# Designing a minibinder against an Actinomycetes acyl carrier protein

Target, acyl carrier protein from Actinomycetes: MTTTYGRLVEILARLHDAPADRIRPEATFAELDVDSLTMVEISIRIERDLGVTVADDELRSDLTLAATAVLIEAGLAARPRPLP

Starting binder: SKEEKKKKKKERLVRKAYRQVLRLEIDDADDAEKIIREYFKKHEKEENPEEVREIIDEIVEIFRDTPPEEWFEALRKLAQ

Predicted structure:
Amino acid sequence: MTTTYGRLVEILARLHDAPADRIRPEATFAELDVDSLTMVEISIRIERDLGVTVADDELRSDLTLAATAVLIEAGLAARPRPLP
Amino acid sequence: SKEEKKKKKKERLVRKAYRQVLRLEIDDADDAEKIIREYFKKHEKEENPEEVREIIDEIVEIFRDTPPEEWFEALRKLAQ
Repeated sequence: MTTTYGRLVEILARLHDAPADRIRPEATFAELDVDSLTMVEISIRIERDLGVTVADDELRSDLTLAATAVLIEAGLAARPRPLP
Repeated sequence: SKEEKKKKKKERLVRKAYRQVLRLEIDDADDAEKIIREYFKKHEKEENPEEVREIIDEIVEIFRDTPPEEWFEALRKLAQ
């Protein structure tokens, strides 16, 4: 529920209408018929909701949802830590 | 082909323009035109600047001719 993958799926479901049984970690955005402009909206939502900037050329439609979650997690780990 | 290359270039420019509008939360056509033209003047280096200019003009026309709630669909069709 609070995993990065789960949060990505919540973002996707708000922006793209696909049957829930088609939304799986191994599915790509292209296989789910997510168009190029919806990918832009997804990237902005990732930035705003998850706090990670994903470069325009990093969020490709041939990425699986699992690989995208890994990319987001890598971005979270790279953020500056708050000082005590 | 030449037509396929132009179509892919248009898709790329539409994505970049829309990304700026969304990131900056632009909801006014004049603001959108200003931000888009400034962005591409600063960040776009291309061999065919006249073709890029023509594409940017098409993008800006959508923002001028379409209400904000319809911008996504209009830009999506332009990028296809």

All structures and binding outcomes described here were predicted by computation, and none was measured in an assay.

## 1. E25→Y and F72→M

Mutating binder residues E25→Y and F72→M left predicted affinity about the same, so the starting design was kept. In the loop after helix 1, tyrosine replaced a salt bridge to target R48 with a hydrogen bond. In helix 4, methionine covered target L37, T38 and E41 as phenylalanine had, so both replacements may have been adequate substitutes.

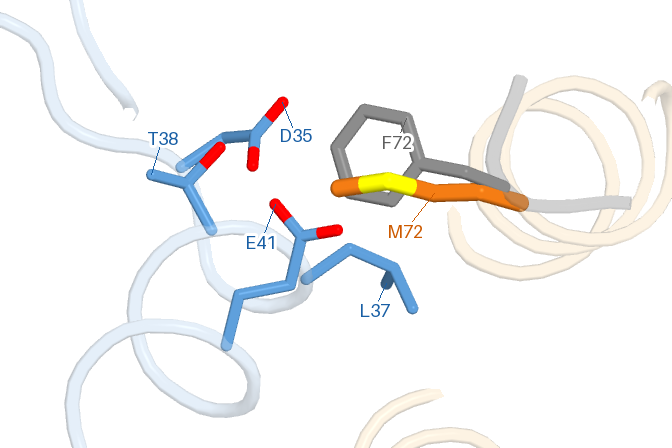
F72→M beside target L37, T38 and E41, with the old side chain gray, the new one orange and target residues blue. The close-ups each come from a single predicted structure, whose polar contacts are dashed; the text counts only contacts that most of the models share.

## 2. E25→P

E25→P was predicted to destabilize the complex. Proline gave up both the salt bridge and the packing with target R48, and binder R15 lost its hydrogen bond to target S36. The missing R48 contact or a stiffer loop could have been responsible.

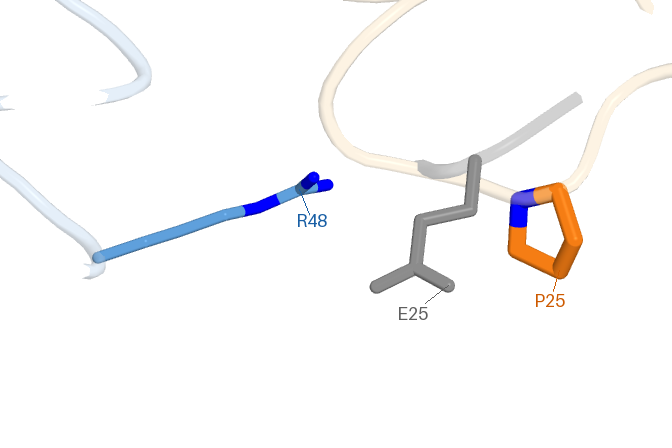
E25→P near target R48.

## 3. E11→T

With E11→T in helix 1, the binder was about as likely to bind, by the model. Glutamate had hydrogen-bonded to target S36, whereas the shorter threonine only grazed it, suggesting that this bond contributed little.

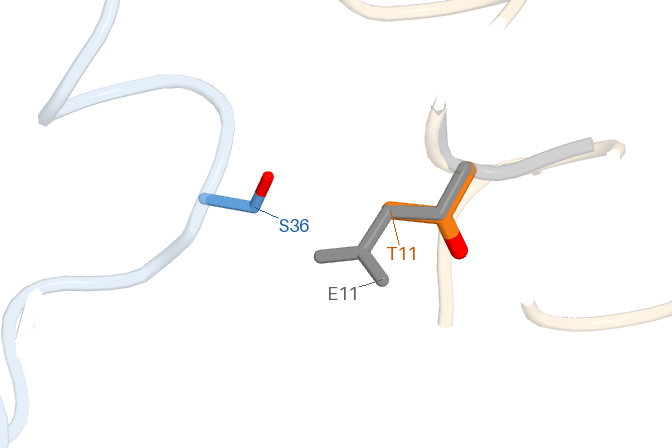
E11→T near target S36.

## 4. E25→M and R76→E

Predicted affinity decreased with E25→M and R76→E. Methionine hardly reached target R48, and the salt bridge from helix 4 to target D35 gave way to neighboring negative charges. Repulsion was a plausible cause, though the mutations were not separated.

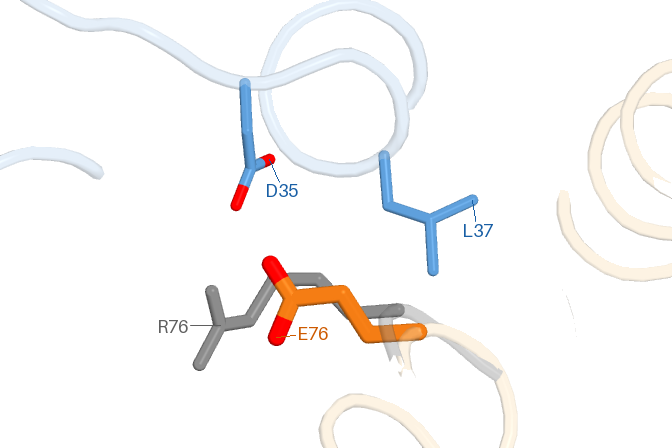
R76→E with target D35 and L37.

## 5. E25→K

E25→K made no appreciable difference to predicted affinity. Lysine still lay against target R48, despite their matching charges. The original salt bridge therefore seemed dispensable, and proline had probably cost something other than charge pairing.

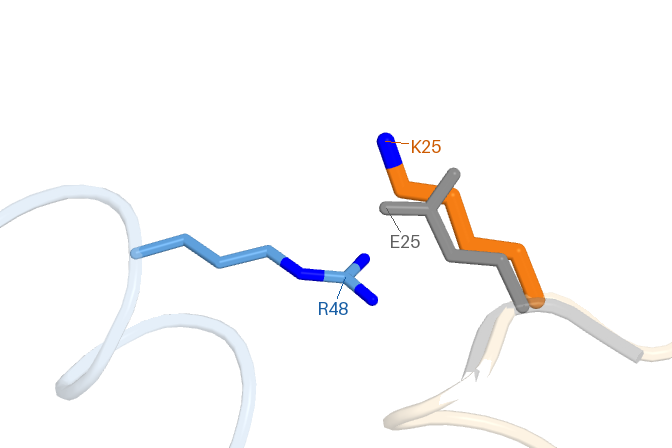
E25→K beside target R48.

## 6. R19→V and R76→K

Together, R19→V and R76→K made the binder far less likely to bind, by the model, and it could not be placed reliably. R19, in helix 1, had touched target V40 and D56 and hydrogen-bonded to S43 and the V54 backbone. Valine lacks that reach and those hydrogen-bond donors, although shortening R76, the partner of target D35, may also have mattered.

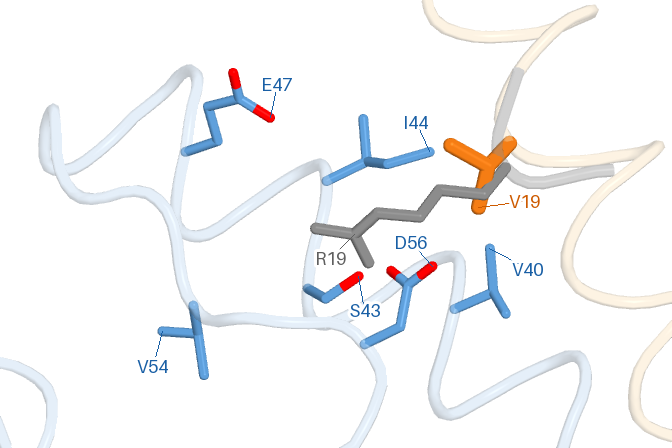
R19→V with target V40, S43, V54 and D56.

## 7. E47→D and N48→D

The binder loop mutations E47→D and N48→D left predicted affinity essentially unchanged. Neither position made lasting contact with the target before or after, which probably explained the tolerance.

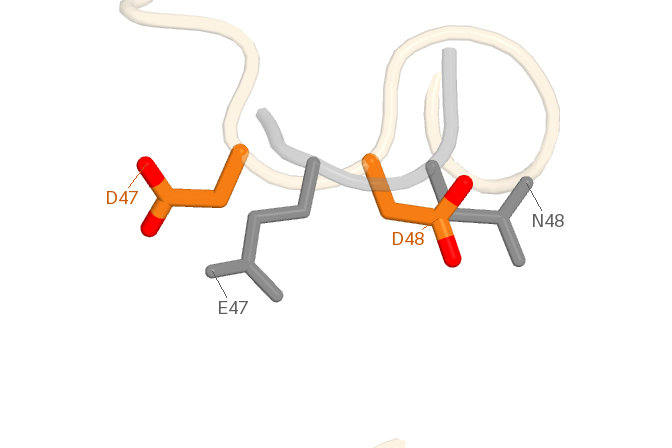
E47→D and N48→D, with no target residue close enough to draw.

## 8. E11→Q and Y18→K

The pair E11→Q and Y18→K was predicted to destabilize the complex greatly. No dependable binding mode emerged. In helix 1, Y18 had rested against target L37, V40 and E41 and hydrogen-bonded to E41. Since position 11 had tolerated threonine, putting a charge on this partly nonpolar patch was the likelier problem.

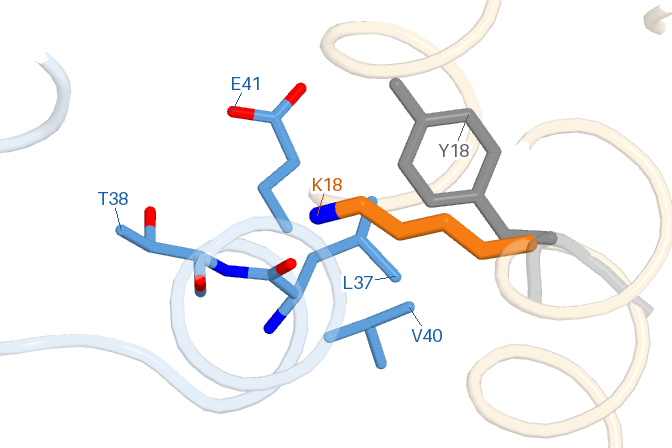
Y18→K, overlaid on the earlier design's pose, with target L37, V40 and E41.

## 9. Y18→L and R76→L

Predicted affinity fell sharply with Y18→L and R76→L, and the binder's placement became uncertain. Leucine can form neither the hydrogen bond to target E41 nor the salt bridge to target D35. Losing both polar links may have been too much.

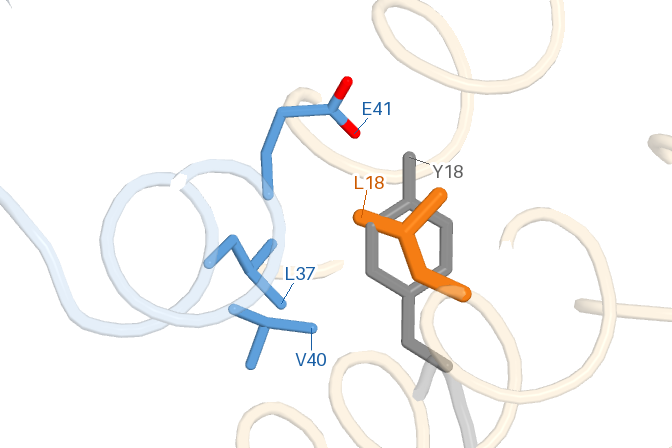
Y18→L with target L37, V40 and E41.

## 10. R15→M

R15→M was predicted to stabilize the complex, and this variant became the best design so far. Methionine, in helix 1, gave up arginine's hydrogen bond to target S36 but stayed against S36 and V40. Binder R23 also gained a salt bridge to target D56. An uncharged, flexible side chain may have suited the nonpolar surface of V40 better.

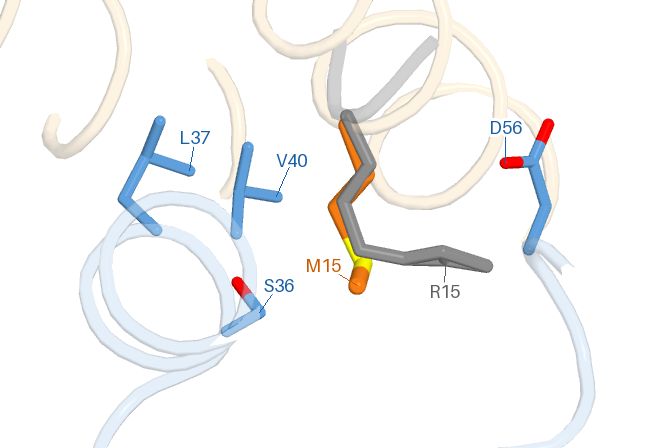
R15→M with target S36, L37, V40 and D56.

## 11. Y18→L

Added to the M15 design, Y18→L decreased predicted affinity. Leucine preserved the packing with target L37 and V40 but lost the hydrogen bond to E41, suggesting that tyrosine's hydroxyl was useful in this design. The milder drop than in variant 9 hinted that R76→L had contributed there, although the parent designs differed.

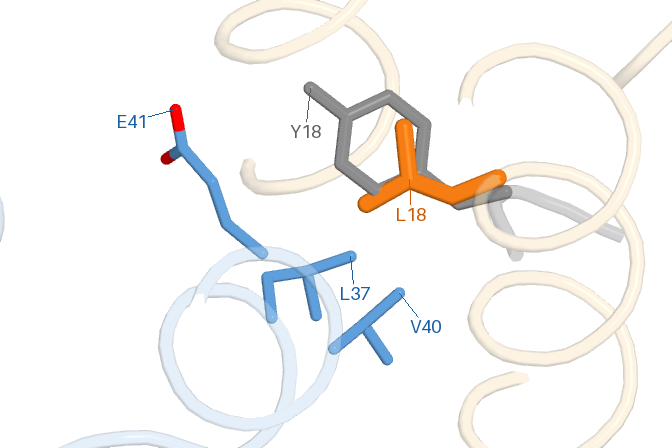
Y18→L beside target L37, V40 and E41.

## 12. R19→V and R76→G

By the model, a variant carrying R19→V and R76→G was much less likely to bind. Its position on the target was unresolved. The mutations removed the arginines that had formed salt bridges with target D56 and D35, and glycine may also have loosened helix 4.

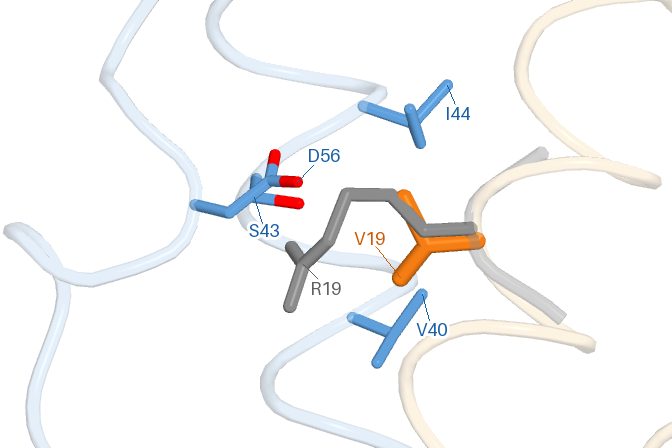
R19→V, overlaid on the earlier design's pose, with target V40, S43, I44 and D56.

## 13. E11→D and M15→K

Combining E11→D with M15→K lowered predicted affinity. Aspartate retained the hydrogen bond to target S36 but lost the packing, and binder R76 lost contact with target L37. Lysine touched target S36 and V40 as methionine had, so the contacts gave only a partial explanation. The restored charge at position 15 may have contributed.

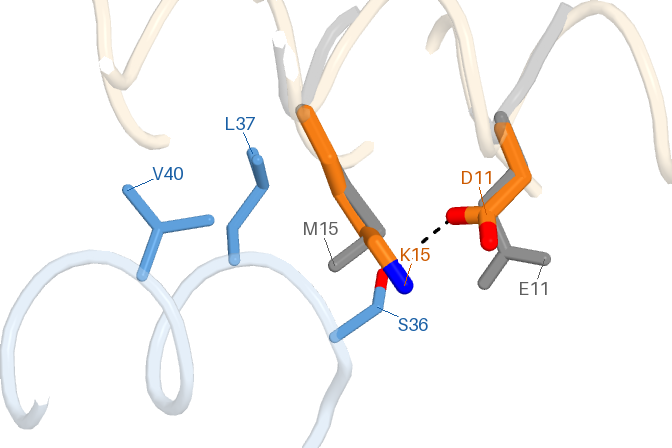
M15→K and E11→D with target S36, L37 and V40.

## 14. F72→V and A79→I

Predicted affinity increased with F72→V and A79→I, both in helix 4, and the pair was carried forward with M15. Valine kept contact with target L37 but no longer reached E41, while isoleucine settled against L37, which alanine had only brushed. Binder R23 lost its bridge to target D56 and gained contact with I44. The branched side chains may have fitted L37 better, but neither mutation was tried alone.

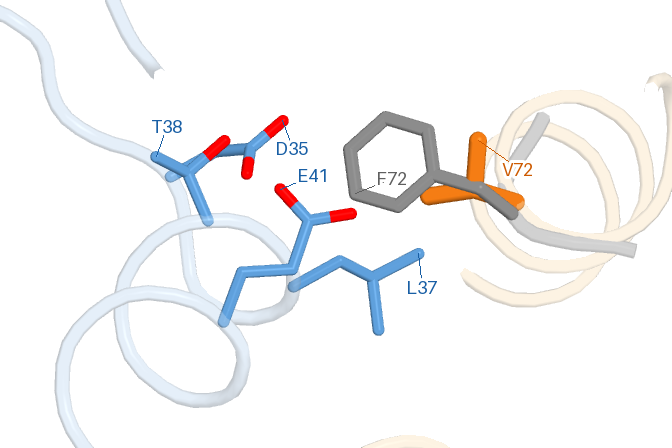
F72→V with target L37, T38 and E41.

## 15. M15→R and Y18→L

M15→R with Y18→L left the binder about as likely to bind, by the model, as the best design so far, which was retained. Arginine touched target S36 and V40 as methionine had, and leucine again lost the hydrogen bond to E41. Binder V14 now met target L37, and binder V72 switched from L37 to E41. This repacking may have compensated, suggesting that the value of M15 and Y18 depended on their neighbors.

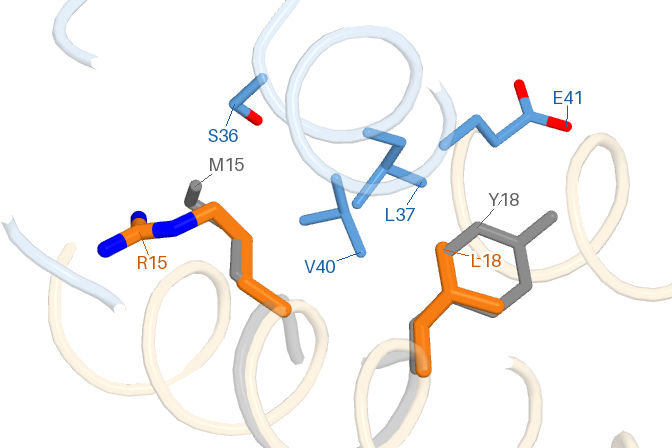
Y18→L and M15→R with target S36, L37, V40 and E41.

## 16. E11→R and Y18→Q

A large decrease in predicted affinity followed E11→R and Y18→Q. The model found no convincing arrangement for the complex. Glutamine can hydrogen-bond but offers little nonpolar surface to target L37 and V40, a possible cause alongside the charge reversal next to target S36.

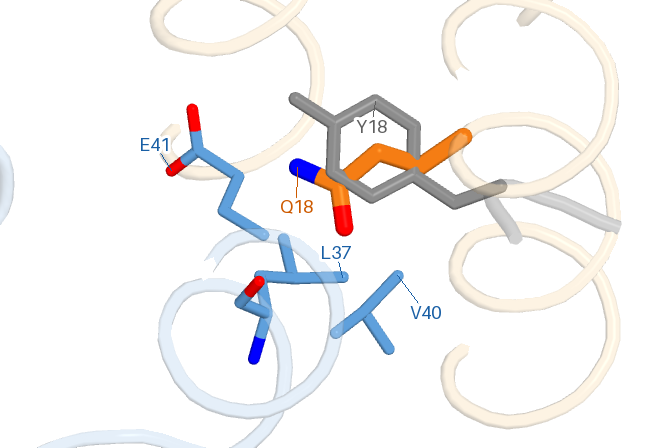
Y18→Q with target L37, V40 and E41.

## 17. E11→Y and R19→K

E11→Y and R19→K were predicted to destabilize the complex strongly. Tyrosine maintained the interactions with target S36. Lysine kept the salt bridge to target D56 and the packing with V40 and I44, but lost the hydrogen bond to S43. These modest changes did not fully explain the drop, though arginine's ability to link S43 and D56 may have mattered.

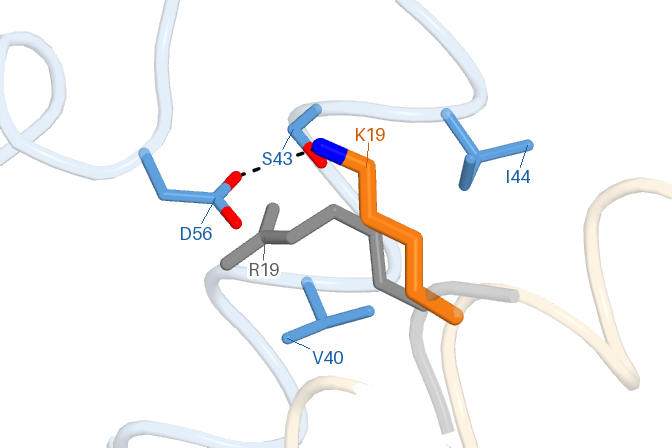
R19→K with target V40, S43, I44 and D56.

## 18. K16→Q

Predicted affinity held steady with K16→Q. Although this position lay in helix 1 beside M15, neither side chain engaged the target consistently, so its charge appeared unimportant.

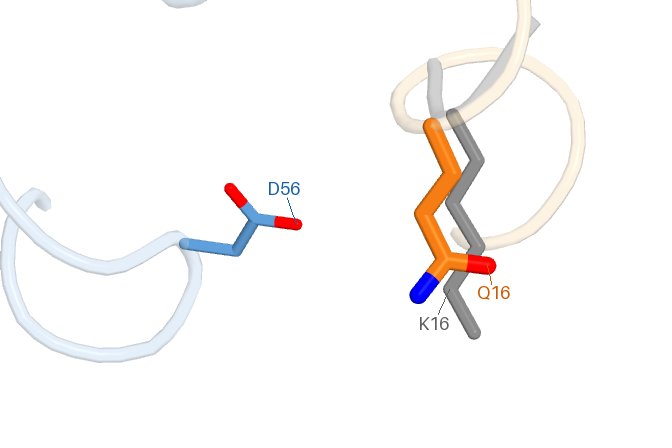
K16→Q near target D56.

## 19. Y18→R and R19→Q

With Y18→R and R19→Q, binding became far less likely, by the model, and no trustworthy pose remained. The variant replaced the ring lying against target L37 and V40 with a charged group and removed the charge paired with target D56. Either change could have disrupted the interface.

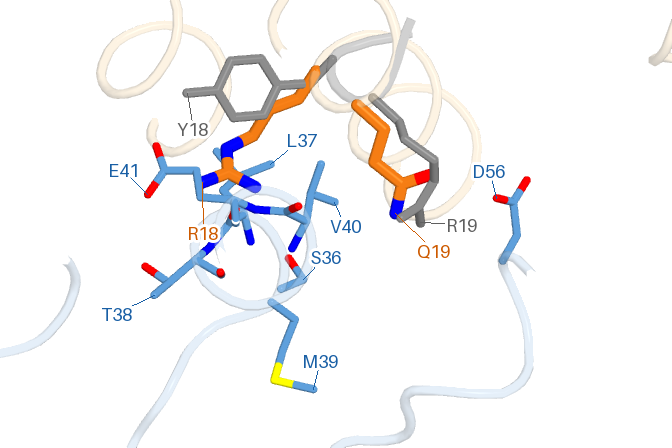
R19→Q and Y18→R, overlaid on the earlier design's pose, with target L37, V40, E41 and D56.

## What the predictions favored

The best design overall was variant 14, carrying R15→M, F72→V and A79→I. Its predicted affinity was far higher than that of the starting design, and its interface was modelled with confidence.

Final binder: SKEEKKKKKKERLVMKAYRQVLRLEIDDADDAEKIIREYFKKHEKEENPEEVREIIDEIVEIFRDTPPEEWVEALRKLIQ

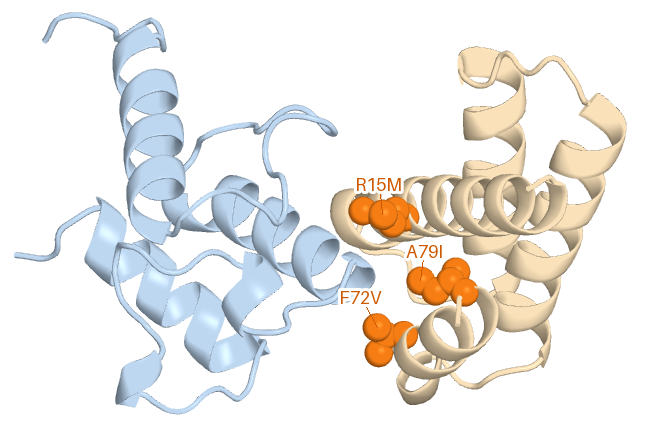
The final complex, with the target pale blue, the binder pale orange and the side chains that differ from the start as orange spheres.

The predictions favored nonpolar cover for target L37, V40 and I44. Binder M15 and Y18 lay against V40, L22 and R23 against I44, and Y18, V72 and I79 against L37. Methionine at 15 and the branched pair at 72 and 79 gave the gains. Tyrosine at 18 added a hydrogen bond to target E41, and leucine there was tolerated only alongside R15 in the design with V72 and I79.

Around this patch, the predictions favored arginines facing the target's acidic residues: R19 with D56 and nearby S43, R76 with D35, and R23 with E47. R23 was never mutated. Every variant that replaced R19 or R76 lost predicted affinity, even with lysine, although each also carried another mutation.

Binder positions 16, 47 and 48 tolerated the changes tried, as did position 11 with threonine and position 25 with lysine or tyrosine. The predictions argued against proline at 25 and, on the evidence of paired mutations, against an acidic residue facing target D35, lysine, arginine or glutamine at 18, and any replacement for R19.